Substitutions in a nanobody against a HEPN domain-containing protein

The target is a HEPN domain-containing protein: MDNPYERLAHAIILQAVKDYRKACKRLKCNPQSEAAHRYFISCQKFFLSEWFKEITDTDGEHLLKKLNEEVGRIDS

The starting nanobody, numbered sequentially rather than by an antibody scheme, is: EVQLVESGGGLVQPGGSLRLSCAASGFTFDFPTSIGWVRRAPGKGEELVARLIIVLNTTYYADSVKGRFTISADISKNTAYLQMNSLRVEDTAVYYCAREEVDPRTGEDEIIWGQGTLVTVSS

Nothing here is measured; every structure and every effect on binding is a computed prediction.

Design 1 makes the substitutions F31→L and G107→F in the nanobody, and is predicted to bind far worse. In CDR1, F31 rests against the target's L48, E61 and L64, while G107 in CDR3 grazes target K45 and L48. The variant has no reliable pose. Leucine may cover too little surface, or phenylalanine may not fit where glycine sat, but the two cannot be separated. The starting sequence remains the running best.

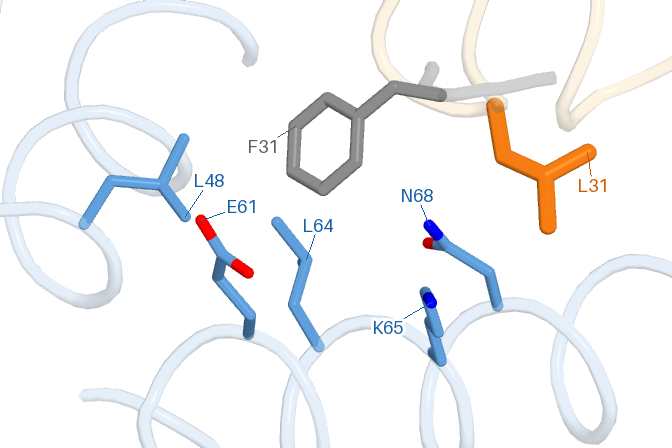
F31→L beside target L48, E61 and L64, with the old side chain in gray, the new one in orange and target residues in blue. Here and below, any dashes link polar atoms that lie close in one sampled model; only those that persist from model to model count as bonds in the text.

Design 2 tries R51→Y and V102→L, and the predicted effect is negative. R51 in CDR2 forms a salt bridge with target E34 and lies against H37, and V102 in CDR3 touches target K45 and L48. Tyrosine cannot supply the charge for that bridge, which is a plausible cost, although the new complex is too uncertain to inspect.

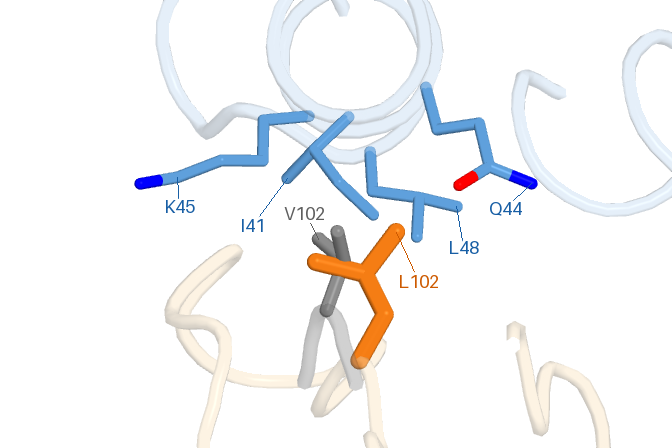
V102→L with target I41, Q44, K45 and L48.

With S34→N and T58→K, design 3 is predicted to bind about as well as the running best. At position 34 in CDR1, asparagine still touches target H37 but lacks serine's hydrogen bond to it. At 58 in CDR2, lysine contacts target K28 where threonine met P31. Binder L56 also leaves target F40, and binder Y60 leaves P31. The rearrangement seems tolerated, but neither substitution is kept.

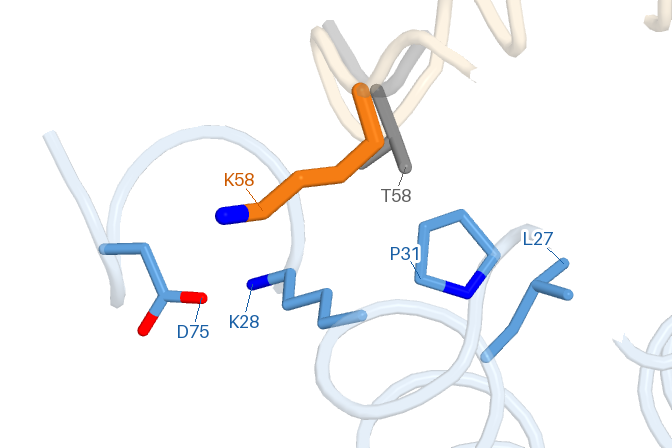
T58→K near target L27, K28 and P31.

Design 4 combines S34→I with R105→S and is predicted to bind better. Isoleucine gives up the hydrogen bond to target H37 and settles against F40. In CDR3, R105 had a backbone hydrogen bond to target K53, whereas serine has no lasting partner. Binder T58 gains target K28 and binder V102 gains I41, while the nanobody's E100 and D109 lose their salt bridges to target R38. Covering nonpolar surface may outweigh the lost polar contacts, though neither substitution is tested alone. Both enter the running best.

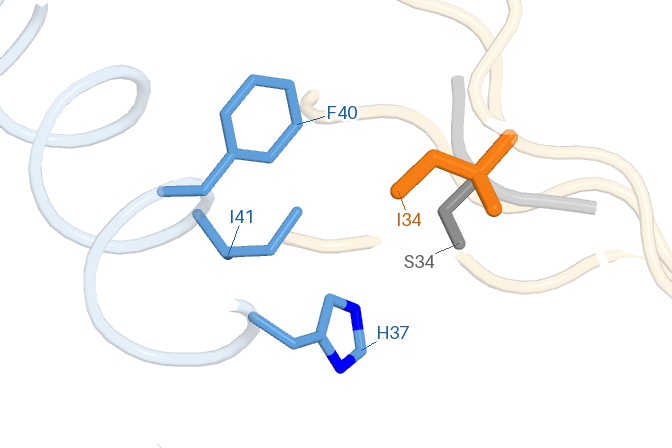
S34→I with target H37, F40 and I41.

Design 5 adds V55→A, T58→V and D109→E, with a negative predicted effect. In CDR2, alanine at 55 keeps target N68 but no longer reaches F40, and valine at 58 meets target K28 and P31 just as threonine did. In CDR3, glutamate at 109 touches target K45 as well as I41, but binder E100 and V102 both lose I41. Thinner packing around F40 and I41 is one possible cause.

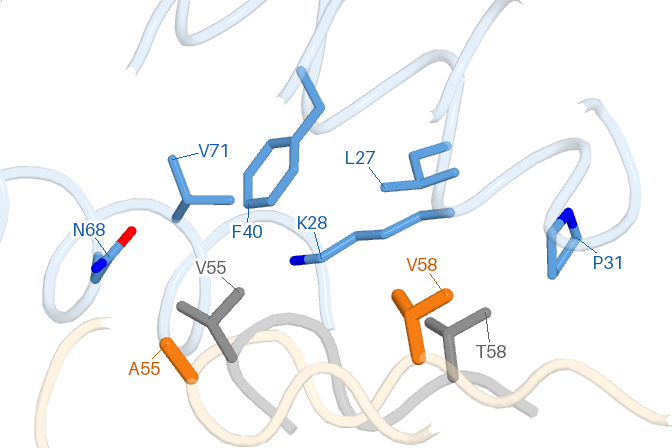
T58→V and V55→A among target K28, P31, F40 and N68.

Design 6, carrying I34→N and D109→E, is predicted to bind worse. Asparagine only brushes target H37, F40 and I41, where isoleucine sat against F40. Binder E109 and E100 both form salt bridges with target R38, so these charge pairs apparently do not make up for what is lost. The running best is still design 4.

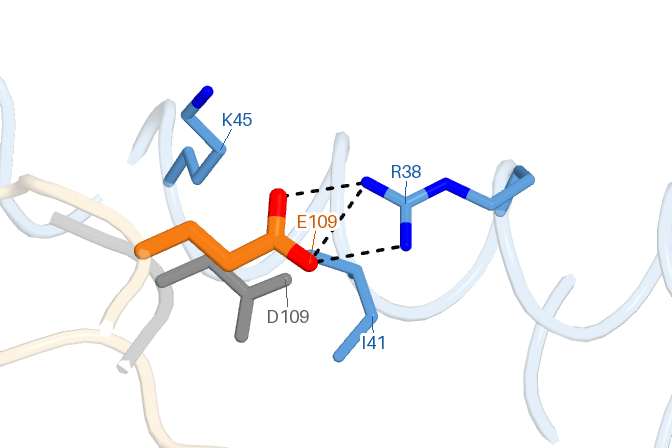
D109→E beside target R38, I41 and K45.

For design 7, the substitutions are I53→T, V55→A and S105→K, and the predicted effect is negative. Threonine at 53 in CDR2 holds on to target F40 but loses L27, alanine again loses F40, and the lysine hardly reaches target K53. Binder T58 also slips off target K28. Shrinking two nearby CDR2 side chains together may leave this patch underfilled.

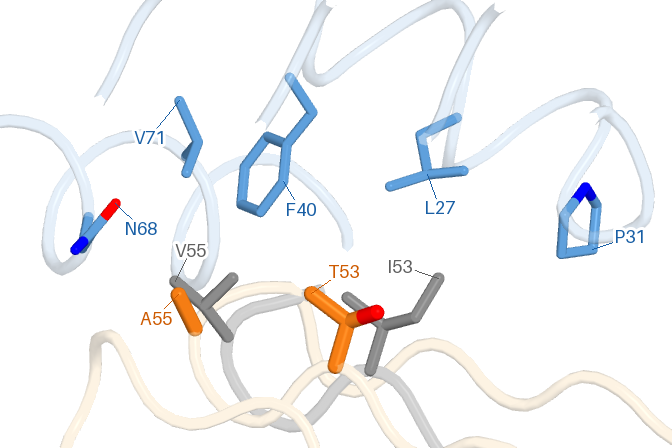
V55→A and I53→T with target L27, F40 and N68.

Design 8 brings in R51→S, L56→M and G107→E, and is predicted to bind far worse. In the running best, L56 of CDR2 nestles among target C24, L27, K28 and V71, while R51 and G107 make only glancing contacts. No dependable pose emerges for the variant. A poorer fit for methionine or lost flexibility at the glycine could contribute, but the contacts cannot settle it.

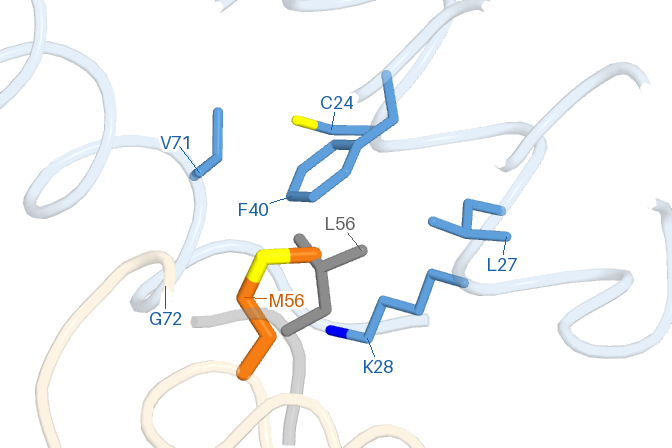
L56→M laid onto the earlier design's pose, among target C24, L27, K28 and V71.

Design 9 pairs I53→T with T58→V, and the predicted effect is positive. T53 again keeps target F40 and loses L27, but now V58 reaches L27 in addition to K28 and P31. Replacing threonine's hydroxyl with a methyl plausibly lets position 58 cover the leucine that 53 leaves. Each substitution previously appeared in a losing design alongside V55→A, which casts suspicion on that alanine. Binder E100 and V102 lose target I41 here too, so that loss alone is unlikely to explain design 5. This becomes the running best.

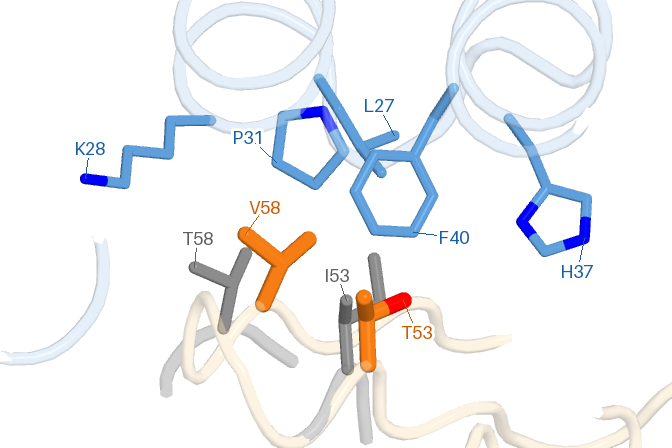
T58→V and I53→T beside target L27, K28, P31 and F40.

With P104→K and D109→E, design 10 is predicted to bind worse. Proline at 104 in CDR3 simply rests on target E61, whereas lysine forms a salt bridge with it and a backbone hydrogen bond to K53. Glutamate keeps target I41 and adds K45 and a salt bridge to R38. These apparent gains do not explain the outcome, although D109→E is shared with earlier losing designs.

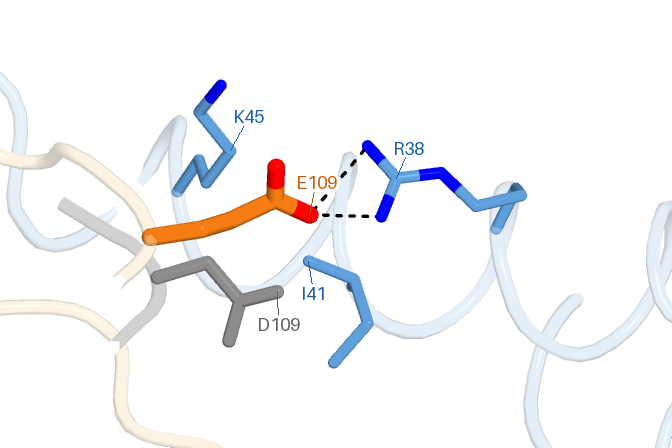
D109→E with target R38, I41 and K45.

Design 11 makes F31→D, P32→L and P104→K, and is predicted to bind better. By now F31 lies against target N68, and aspartate turns that contact into a hydrogen bond. Next door in CDR1, proline only skimmed target Q44 and N68, while leucine packs against L64. K104 stays against target E61, and binder V55 loses target F40. CDR1 may now match its surroundings better, with a polar residue facing an amide and leucine facing leucine, but the credit belongs to the set. All three join the running best.

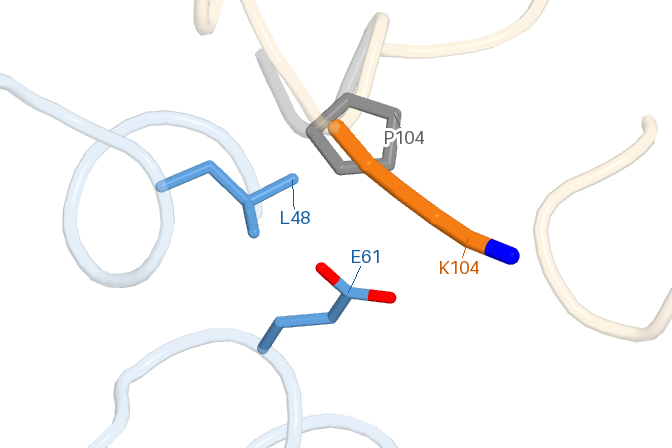
P104→K near target L48 and E61.

Design 12 tries N57→G and K104→R, leaving predicted binding essentially unchanged. Position 57 in CDR2 has no consistent target contact with either residue. Arginine adds a salt bridge to target E61 without evident benefit, perhaps because pairing charges also means stripping water from them. Neither is carried forward.

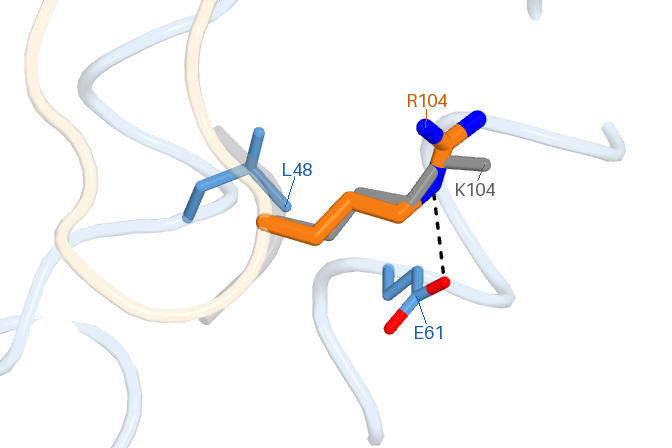
K104→R near target L48 and E61.

In design 13, T53→W, K104→E and E108→Q have a roughly neutral predicted effect. Tryptophan extends beyond target F40 to L27, P31 and H37, and hydrogen bonds to the histidine. Meanwhile E104 puts a negative charge near target E61, Q108 in CDR3 loses glutamate's salt bridge to target K45, and binder D31 loses its bond to N68. Gains and losses may cancel, and design 11 stays the running best.

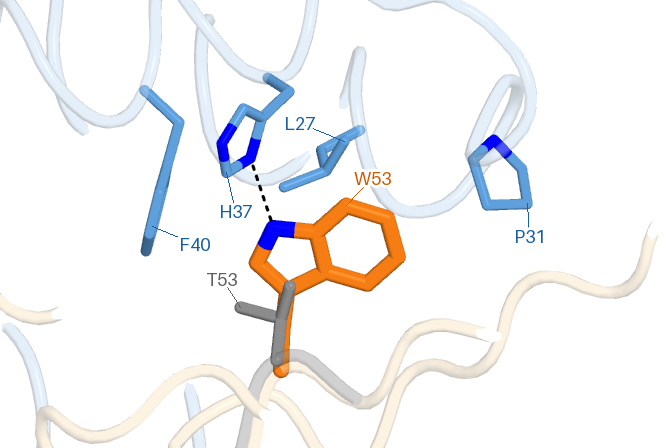
T53→W among target L27, P31, H37 and F40.

Design 14, with G107→R and D109→G, is predicted to bind far worse. Neither new residue holds a target contact, whereas G107 grazed K45 and L48 and D109 lay against I41. Binder K104 also leaves target E61, and binder E108 loses its bridge to K45. Losses spreading along CDR3 suggest that moving the glycine changes the loop's shape.

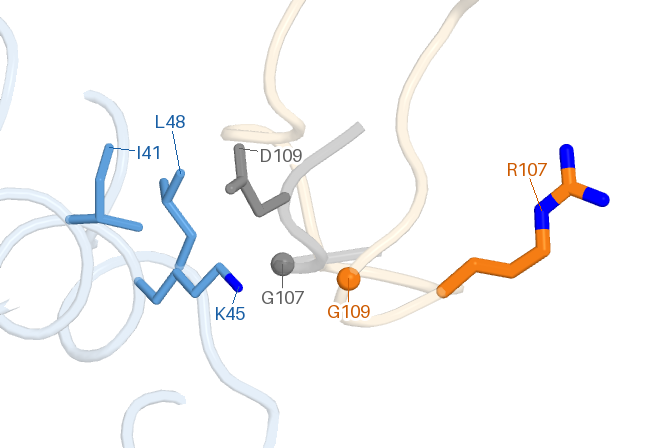
D109→G and G107→R with target I41, K45 and L48.

Design 15 makes R51→K and L56→V, and the predicted effect is negative. Lysine hydrogen bonds to target H37 but lacks arginine's salt bridge to E34. Valine keeps target C24, K28 and V71 but falls short of L27 and F40. Binder I34, T53 and V55 pick up contacts on that patch without rescuing the design. Both substitutions preserve chemical class, so reach and shape probably matter at one or both sites.

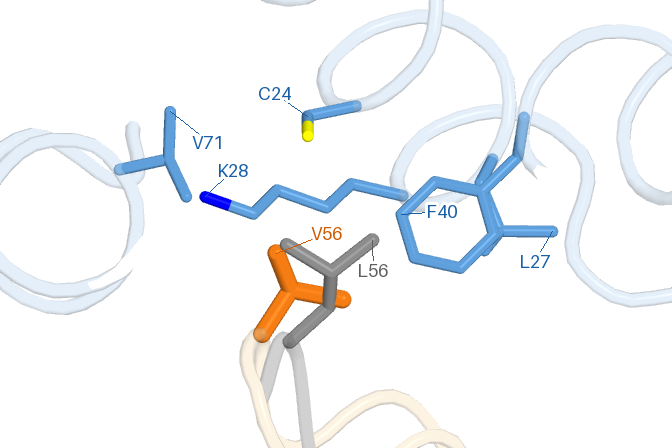
L56→V among target C24, L27, K28, F40 and V71.

V55→A, K104→I and D109→E give design 16 a strongly negative predicted effect. The three positions keep their target partners, N68, E61 and I41 respectively, and glutamate adds a bridge to R38. Elsewhere, hydrogen bonds vanish between binder D31 and target N68 and between binder E100 and target H37. That may contribute, though the direct contacts do not account for so large a drop.

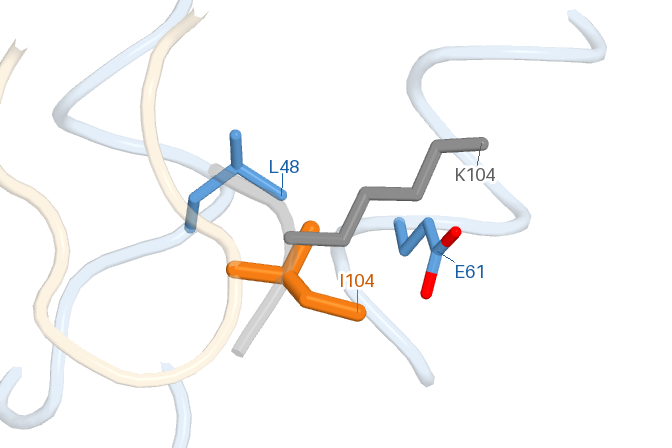
K104→I beside target L48 and E61.

Design 17 combines D31→S, T59→S and E108→R, and is predicted to bind worse. S31 preserves the hydrogen bond to target N68, and S59 in CDR2 gains a backbone hydrogen bond to target Q32, which threonine barely met. R108 loses the salt bridge to target K45 and finds no replacement, while binder D109 shifts from target I41 to K45. Reversing the charge beside a lysine seems the likeliest cost.

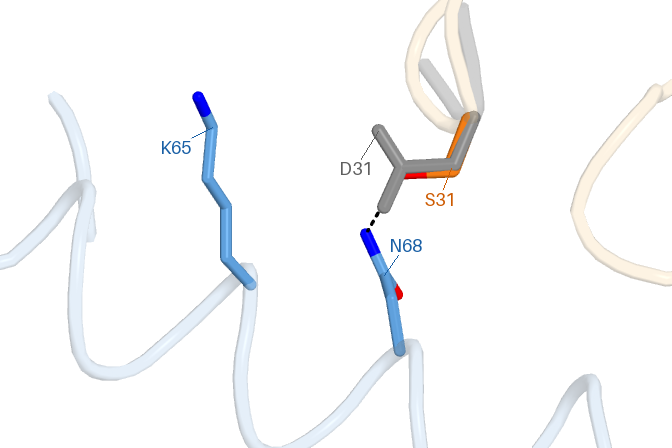
D31→S with target K65 and N68.

Design 18 uses R51→T and D109→Y, and is predicted to bind far worse. Threonine cannot reproduce arginine's bridge to target E34, and tyrosine puts a large ring where aspartate met target I41. Either could be disruptive, but the variant cannot be placed on the target with confidence.

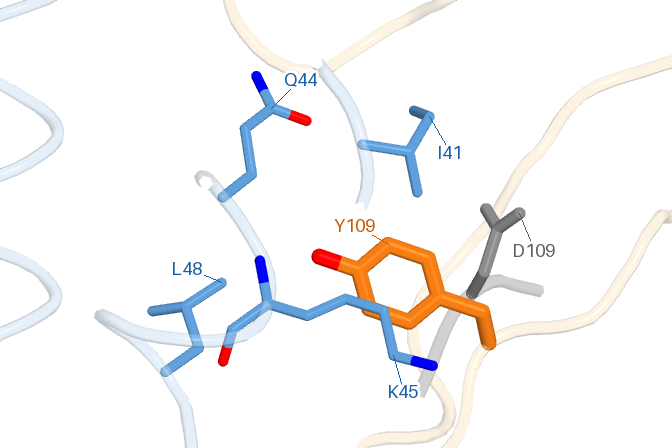
D109→Y laid onto the earlier design's pose, near target I41, Q44, K45 and L48.

For design 19, with K104→R, G107→R and E108→Q, the predicted effect is negative. None of the new residues keeps a stable contact, so the packing against target E61 and the bridge to K45 disappear, and binder D109 comes off target I41. Since R104 was tolerated in design 12, the changes at 107 and 108 are the stronger suspects.

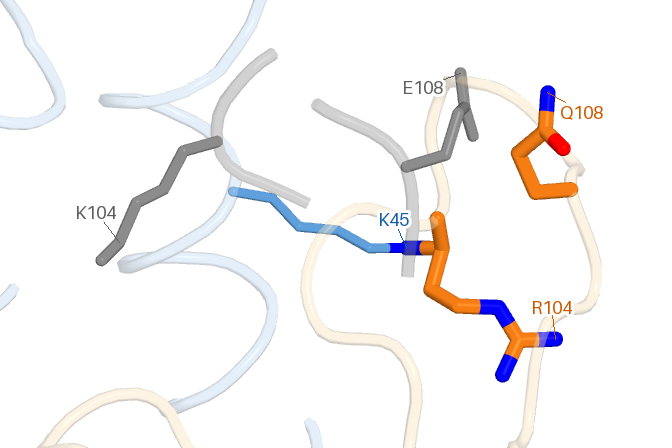
K104→R and E108→Q with target K45, the old binder laid onto the new pose.

The best overall is design 11, which carries F31→D, P32→L, S34→I, I53→T, T58→V, P104→K and R105→S. It is predicted to bind far better than the starting nanobody, with a confidently modelled interface. Its sequence is: EVQLVESGGGLVQPGGSLRLSCAASGFTFDDLTIIGWVRRAPGKGEELVARLTIVLNVTYYADSVKGRFTISADISKNTAYLQMNSLRVEDTAVYYCAREEVDKSTGEDEIIWGQGTLVTVSS

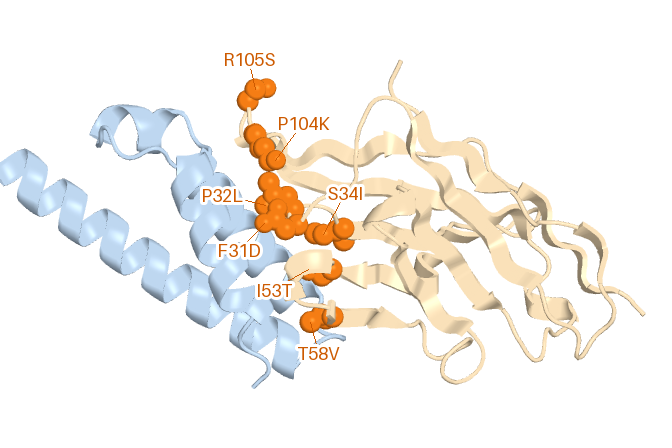
The whole final complex, with the target in pale blue, the binder in pale orange and side chains that differ from the start as orange spheres.

Against this largely helical site, the predictions favor nonpolar side chains at the nanobody's 56, 58 and 34. Leucine at 56 spans target C24, L27, K28, F40 and V71, valine at 58 covers L27, K28 and P31, and isoleucine at 34 ends up against H37 and I41. Threonine suffices at 53, beside target F40, when 55 and 58 are valines. In CDR1, they favor a hydrogen-bonding residue at 31 for target N68 together with leucine at 32 for target L64.

Around that packing, the favored polar contacts are binder R51 with target E34, binder E100 with target H37, and binder E108 with target K45. The rest of CDR3 lays V102 against target K45 and L48, K104 against E61 and D109 against I41. The predictions argue against replacing the nanobody's R51, L56, G107 or D109, or trimming V55 to alanine. Every design that does so is predicted to bind worse, although each carries other substitutions too. They also offer little reason to chase extra salt bridges to target R38 or E61, since no design that gains one is predicted to bind better.